Q: The target is a DUF1801 domain-containing protein from a Chloroflexota bacterium: MADSAALEAGVNRLLEEHPPGLQAIERALRATIQAAFPSAIEQVDFGNKLIAFGHSMKIRGLLFAIIAHKEHVNLQLADGADLADPTGLIEGTGKRIRHVKIRSVEAASSPGVVALILAQLAARPAA

The starting binder is a nanobody: QVQLQESGGGLVQPGGSLRLSCAASGRTDGTAIMGWFRQAPGKGREFVASILWSWGSTDYTDSVKGRFTISRDNAKNTMYLQMNNLKPEDTATYYCARSTSIFAGRDLDEYDHWGQGTQVTVSS

In silico complex, binder last:
Amino acid sequence: MADSAALEAGVNRLLEEHPPGLQAIERALRATIQAAFPSAIEQVDFGNKLIAFGHSMKIRGLLFAIIAHKEHVNLQLADGADLADPTGLIEGTGKRIRHVKIRSVEAASSPGVVALILAQLAARPAA
Amino acid sequence: QVQLQESGGGLVQPGGSLRLSCAASGRTDGTAIMGWFRQAPGKGREFVASILWSWGSTDYTDSVKGRFTISRDNAKNTMYLQMNNLKPEDTATYYCARSTSIFAGRDLDEYDHWGQGTQVTVSS
Repeated sequence: MADSAALEAGVNRLLEEHPPGLQAIERALRATIQAAFPSAIEQVDFGNKLIAFGHSMKIRGLLFAIIAHKEHVNLQLADGADLADPTGLIEGTGKRIRHVKIRSVEAASSPGVVALILAQLAARPAA
Repeated sequence: QVQLQESGGGLVQPGGSLRLSCAASGRTDGTAIMGWFRQAPGKGREFVASILWSWGSTDYTDSVKGRFTISRDNAKNTMYLQMNNLKPEDTATYYCARSTSIFAGRDLDEYDHWGQGTQVTVSS
């Protein structure tokens, strides 16, 4: 109970530093992840300015992050290079880690984004 | 931009202990994870341990689990590796590394800065 209130306060503190348009996208994307991944363990990282989601907060349990940039929000995908991406949303050049650039509230809940979240969950199930 | 300096290596007998330090300086903001890697003569560089910088969550390769402990001091921008019950197979050059991605894990290609290394020799 206190942990949930502390999480929400932390999310609000992190997001309130961002322009209203980006904040709206971040909140929509967070809601999309929570809907697809109701068992997610979630934590705000103020040092890296992100919200992390995983089966646990152990390094190998982390699956997603929400990171604001100047004009868009990234959905980070721990195994993005290995995921099917039929609508071509995935960007990045890392060996395994990829992201999707989200530029609108509508895009944050798009079928393509939801499909990638589900694919990441399937690629790295709970230990 | 960020500089990493290892220290604490040396010669030790089997069963002995050493503590490595990795001091980070320069532009250290954005550090998400730090790790220790090692390279024995004639072998590739391999993962030893990592620590998420903000939360302190750790990961270890199987051969060191229970013997090595990674830790950090965020205020000093310093990571440590306490190595106990050292074995001849632990002989290697030990490198510290950092990444700006919490997902870097054991993937050495995801680390963007590296120290110069410190030698650990375990000899009977």

How does it sit on the target?

A: Every structure and outcome here is computed, and none is measured. Numbering runs sequentially along each chain, not by an antibody scheme.

From the binder's CDR3, F103 lies among the target's L62, L63, F64, A65, Q76, A78 and I97, and I102 rests against L50 and L62. Binder D107 forms a salt bridge with target R96. In CDR2, W55 covers the target's Q43, D45, A52, M57 and L62, while S54 hydrogen-bonds to D45. Binder I33 and L52 both lean on target I59.

Q: Each variant is built on the running best, which is replaced only when a mutation improves on it. The first is D29S, in CDR1, where the aspartate has no lasting contact with the target. What happens?

A: The modelled interface improves, and D29S is carried forward. The serine makes no lasting contact either, so the contacts offer no explanation. Removing a charge might affect the loop indirectly.

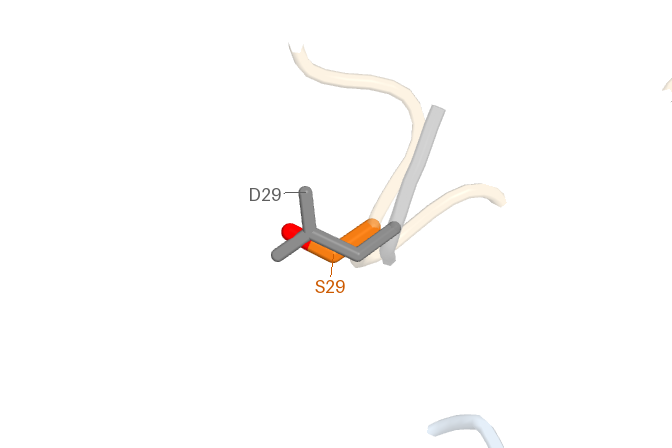
D29S, with no target residue near enough to draw; close-ups show the old side chain in gray, the new one in orange and target residues in blue. Here and below, any dashes link polar atoms that lie close in one sampled model; the description keeps to bonds found in a majority of the models.

Q: What about S57A, in CDR2? The binder's serine hydrogen-bonds to the backbone of target M57.

A: The modelled interface improves greatly, so S57A joins the running best. Alanine only grazes the target's M57, K58 and I59. Binder W55 gains a hydrogen bond to the M57 backbone and loses contact with target A52. Perhaps a small side chain with no hydroxyl lets the loop settle more favorably against the target.

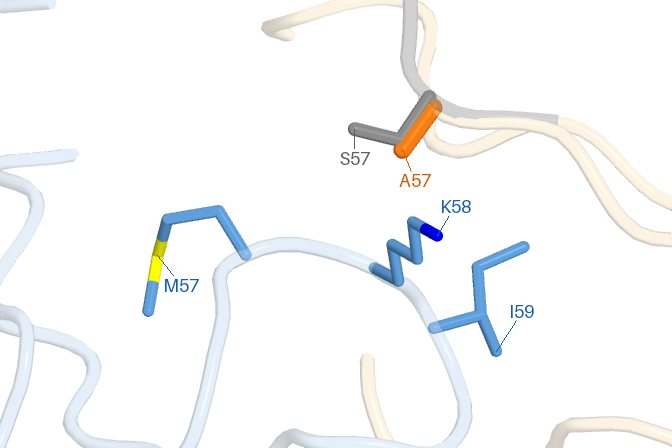
S57A beside target M57, K58 and I59.

Q: F103Y adds a hydroxyl to the CDR3 ring that sits among target L62 to A65, Q76, A78 and I97. The residue's backbone also hydrogen-bonds to target R96. How does it fare?

A: The modelled interface deteriorates sharply, and F103 stays. The variant cannot be placed on the target with confidence, so there are no new contacts to read. The largely nonpolar pocket probably lacks either room or a partner for the hydroxyl.

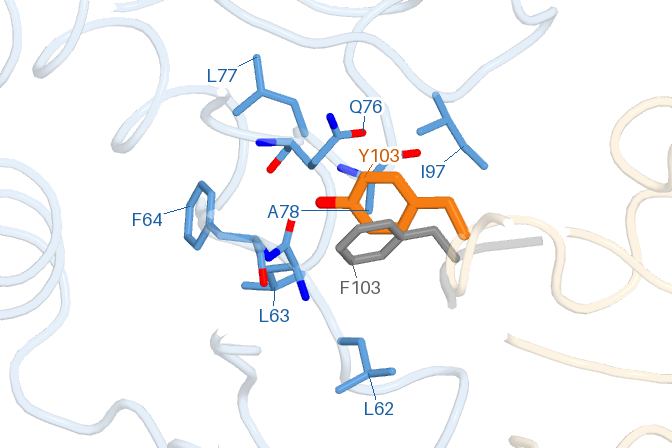
F103Y laid onto the earlier design's pose, with target L62, L63, F64, Q76, L77, A78 and I97.

Q: In CDR1, I33 rests against target I59. What does I33M do?

A: It improves the modelled interface and is kept, alongside D29S and S57A. Methionine lies against the same I59. It is longer and more flexible than isoleucine and unbranched, so it may fit that nonpolar side chain more closely.

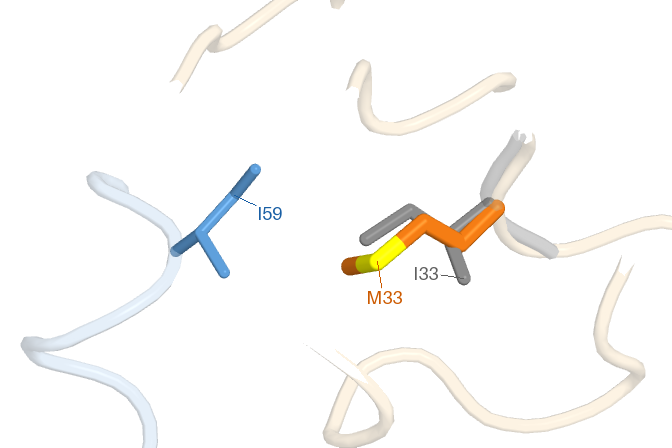
I33M next to target I59.

Q: In the running best, CDR3's D109 lies against target K95 and forms a salt bridge with it. What follows from reversing the charge with D109R?

A: The modelled interface is essentially unchanged, so D109 remains. Arginine keeps the contact with K95 without the salt bridge, and binder S54 gains a hydrogen bond to target N48. The bridge may be worth little, as is common for charge pairs exposed to water.

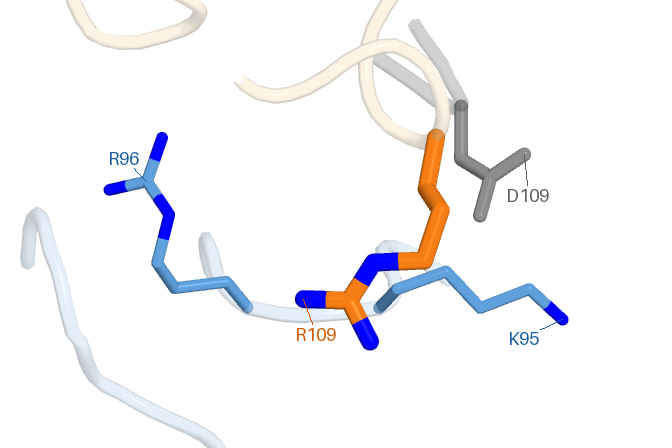
D109R with target K95 and R96.

Q: I51V shortens a CDR2 residue that only brushes target I59. Does it matter?

A: The modelled interface holds steady, and the mutation is left behind. Valine brushes I59 just as lightly, which suggests the extra carbon does little for the target.

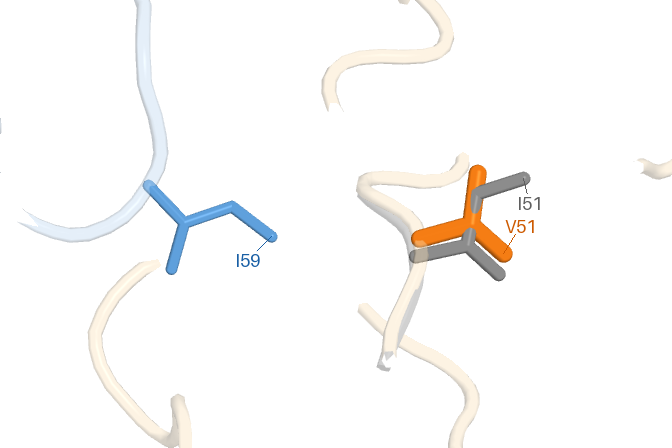
I51V near target I59.

Q: Its neighbor in the binder, L52, presses against target I59. What about L52N?

A: The modelled interface deteriorates, and leucine is retained. Asparagine hardly reaches I59, and the CDR3 contacts rearrange. Binder A104 loses a backbone hydrogen bond to target R96, and the salt bridges from D107 to R96 and D109 to K95 disappear. Binder E110 gains a bridge to R96, and D109 a hydrogen bond to the K95 backbone. A polar amide is probably a poor substitute for leucine beside a hydrocarbon side chain.

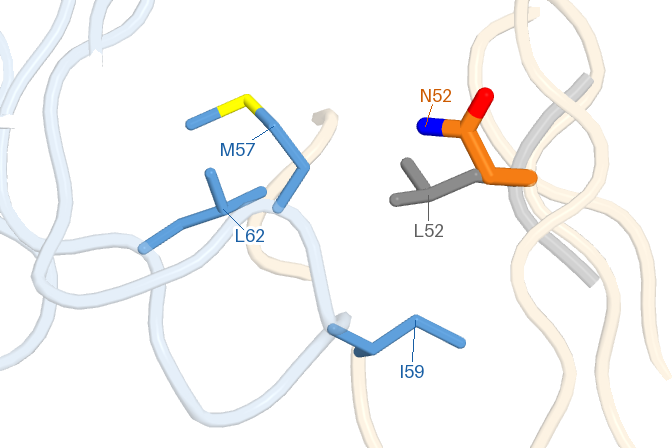
L52N with target M57, I59 and L62.

Q: G105N puts a side chain on a CDR3 glycine that makes only glancing contact with target I59. What is the result?

A: There is no real change in the modelled interface, so glycine stays. Asparagine makes fuller contact with I59, but binder F103 loses touch with target Q76, and binder A104 and E110 each lose a hydrogen bond to target R96. The gain and losses may cancel.

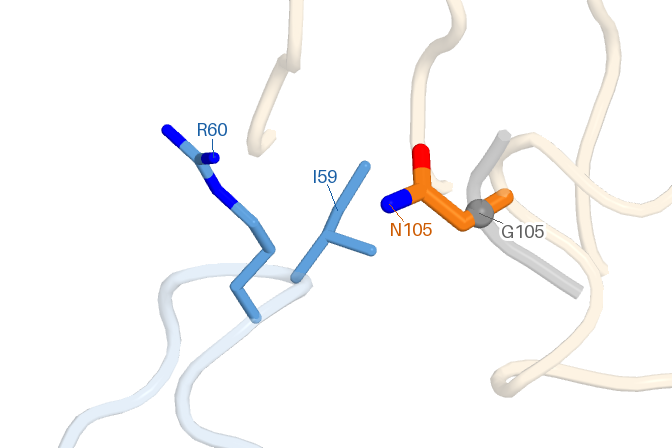
G105N beside target I59 and R60.

Q: L52E puts an acid in place of the binder leucine that leans on target I59. How does that go?

A: The modelled interface deteriorates severely, with no reliable placement of the binder, and the variant is dropped. A charge beside I59 would likely shed water with little compensation, and target D45 nearby could repel it.

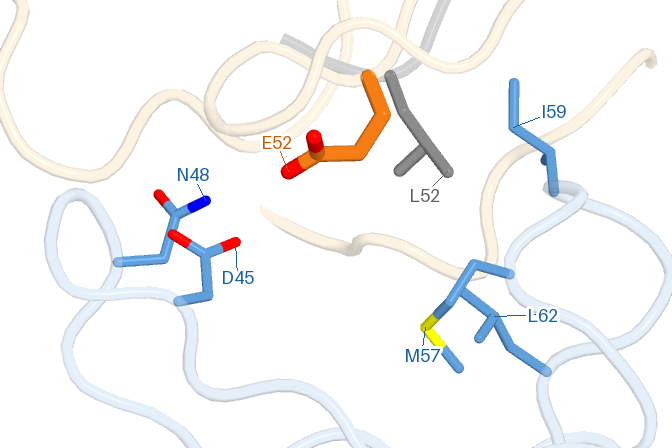
L52E with target D45, N48, M57, I59 and L62.

Q: And L52T, which gives that same contact with target I59 a smaller, branched side chain?

A: Here the modelled interface deteriorates, so L52 stands. Threonine still rests against I59, while binder E110 loses its hydrogen bond to the backbone of target K95. Together, the substitutions at this position suggest that reaching I59 is not enough, and that leucine's nonpolar bulk matters.

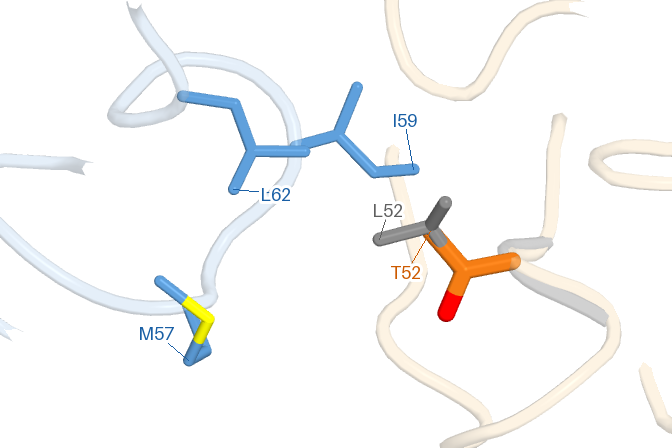
L52T with target M57, I59 and L62.

Q: A57S restores the binder's original serine, where alanine now skims target M57, K58 and I59. What comes of it?

A: The modelled interface deteriorates, and alanine keeps its place. Serine recovers the hydrogen bond to the M57 backbone, yet the design is predicted to be poorer in both comparisons when that side chain is present. The bond may not repay the cost of taking the hydroxyl out of water.

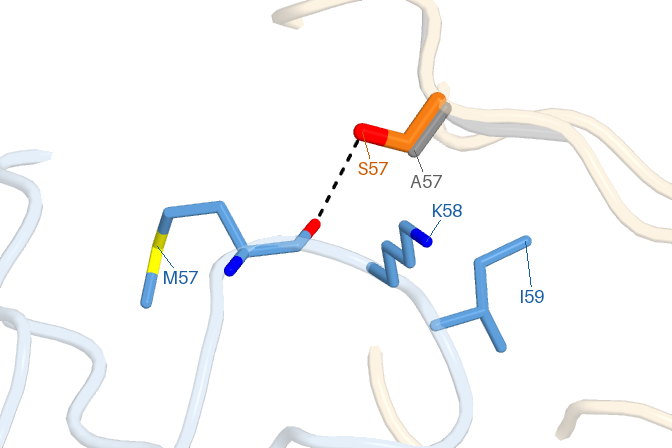
A57S beside target M57, K58 and I59.

Q: CDR3's I102 sits against target L50 and L62. What does I102E do?

A: It causes a large deterioration in the modelled interface and is rejected. No dependable bound arrangement emerges. The likely reason is that leucines offer a carboxylate nothing to pair with, and the nearby target D45 carries the same charge.

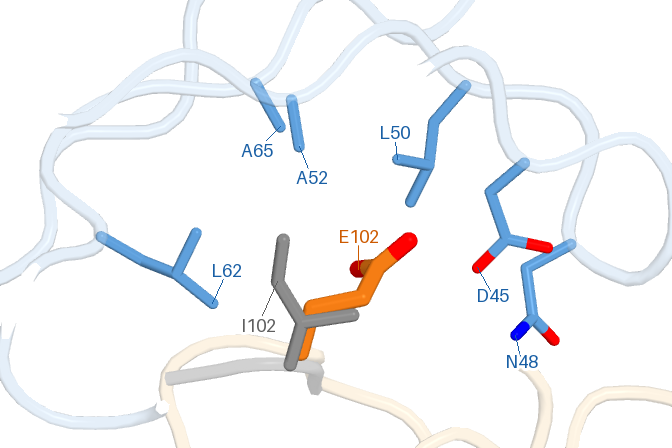
I102E laid onto the earlier design's pose, with target D45, N48, L50, A52, L62 and A65.

Q: D109W swaps the aspartate that touches and pairs with target K95 for a large aromatic. What then?

A: The modelled interface stays about level, and the running best is unaltered. Tryptophan lies against K95 with no salt bridge, and binder E110 loses its hydrogen bond to the K95 backbone. The position seems to have room for bulk without rewarding it.

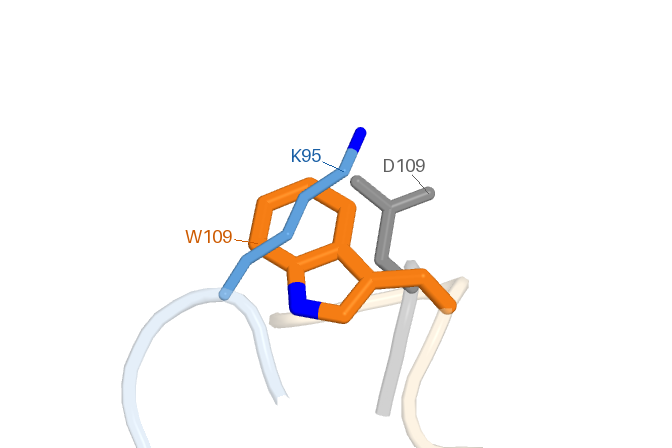
D109W against target K95.

Q: How about D109M, replacing that same partner of target K95 with a flexible, nonpolar side chain?

A: Again the modelled interface hardly moves, and aspartate is retained. Methionine also touches K95. Since acidic, basic, aromatic and aliphatic residues all fare alike here, the salt bridge appears dispensable.

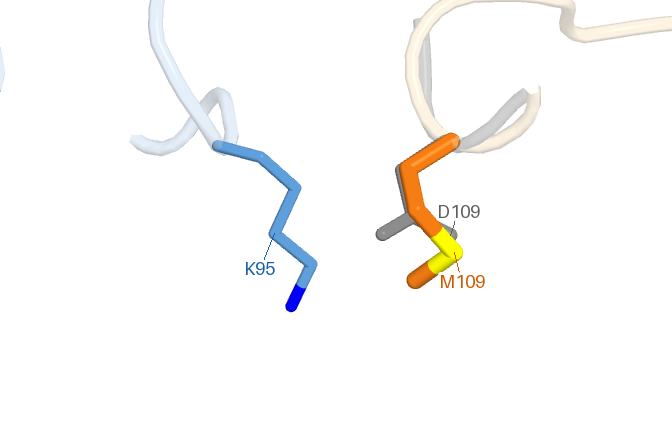
D109M against target K95.

Q: In CDR1, G30 just grazes target N48. What happens with G30K?

A: The modelled interface is much the same, so the lysine is not adopted. It grazes N48 as glycine does, and probably extends mostly into solvent.

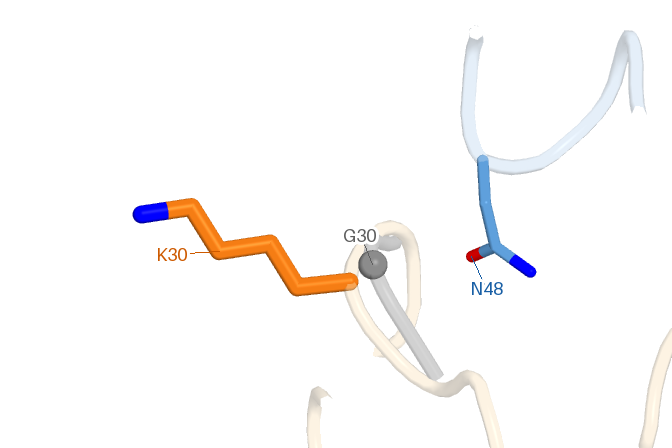
G30K near target N48.

Q: And G30H, a ring in place of that glycine at the edge of target N48?

A: That leaves the modelled interface about where it was, and G30 remains. Histidine's contact with N48 is equally faint, consistent with a position on the rim of the site.

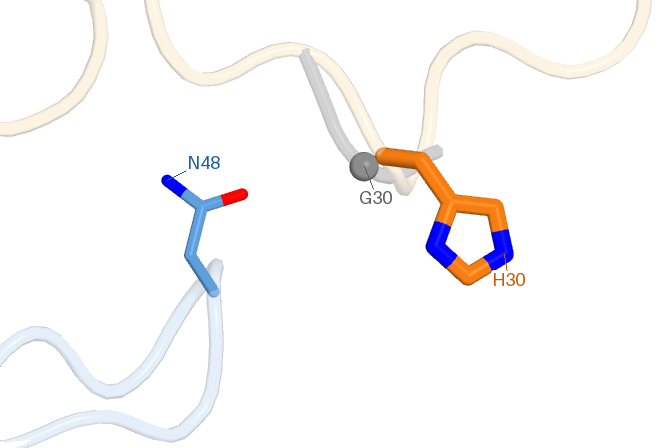
G30H near target N48.

Q: CDR3's R106 sits close to target R60, positive charge beside positive charge. What does R106I do?

A: It makes no appreciable difference to the modelled interface and is not kept. Isoleucine removes the like-charge pairing but finds no lasting contact of its own. Any repulsion was presumably mild, since flexible arginines can turn away from each other.

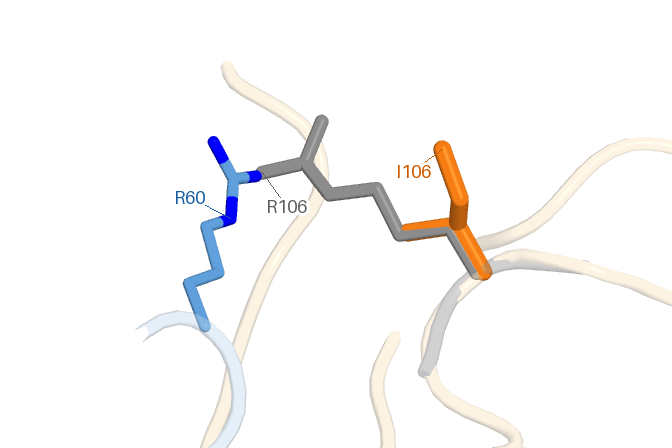
R106I near target R60.

Q: F103D puts an aspartate where the binder's ring meets target L62 to A65, Q76, A78 and I97. What is the outcome?

A: The modelled interface deteriorates drastically, no trustworthy placement is found, and the variant is discarded. Aspartate would leave much of the pocket empty and put a charge among nonpolar groups. With the tyrosine result, this suggests that the pocket is selective for both shape and nonpolar character.

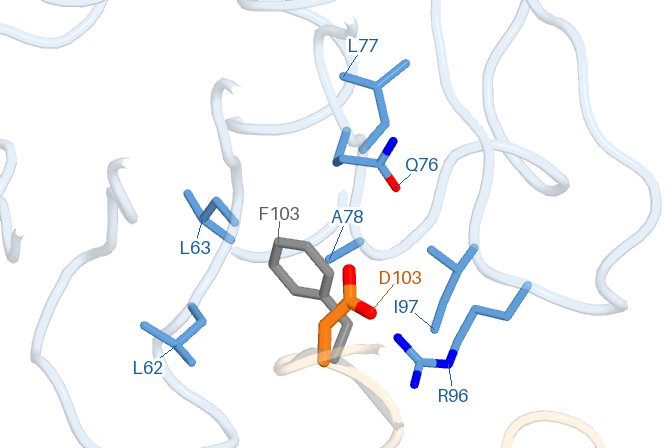
F103D laid onto the earlier design's pose, with target L62, L63, Q76, L77, A78, R96 and I97.

Q: Which design is best overall?

A: The one carrying D29S, I33M and S57A. Its modelled interface is greatly improved over the start and is predicted with confidence. Its sequence is: QVQLQESGGGLVQPGGSLRLSCAASGRTSGTAMMGWFRQAPGKGREFVASILWSWGATDYTDSVKGRFTISRDNAKNTMYLQMNNLKPEDTATYYCARSTSIFAGRDLDEYDHWGQGTQVTVSS

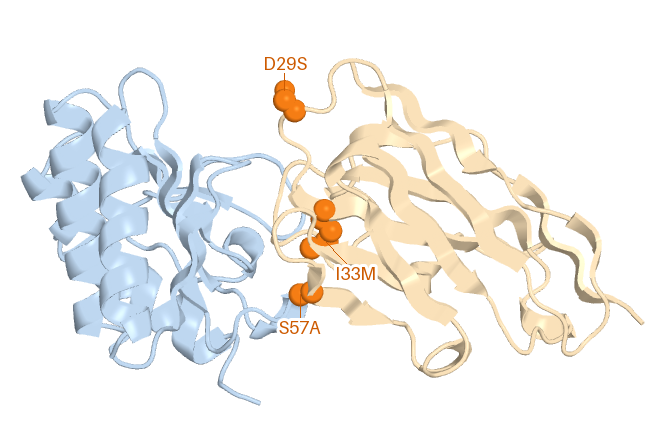
The whole final complex, with the target in pale blue, the binder in pale orange and the side chains that differ from the start as orange spheres.

Q: What does this target want from a binder?

A: The predictions favor a nonpolar core. That means phenylalanine at binder position 103, in the pocket around target L62, F64, A78 and I97, and a hydrophobic residue such as isoleucine at 102, against target L50 and L62. Around target I59, they favor leucine at binder 52 and methionine at 33. Alanine is preferred to serine at binder 57, even at the cost of a hydrogen bond, and serine to aspartate at 29, for reasons that remain unclear.

Binder W55 against target Q43, D45, M57 and L62, S54 bonding to D45, and A104, D107 and E110 along target K95 to I97 complete the modelled interface, though no variant tests them directly. Binder positions 30, 51, 105, 106 and 109 tolerate the substitutions tried without a predicted gain.

The predictions argue against acidic residues at binder 52, 102 and 103, smaller polar residues at 52, and even an added hydroxyl on the ring at 103.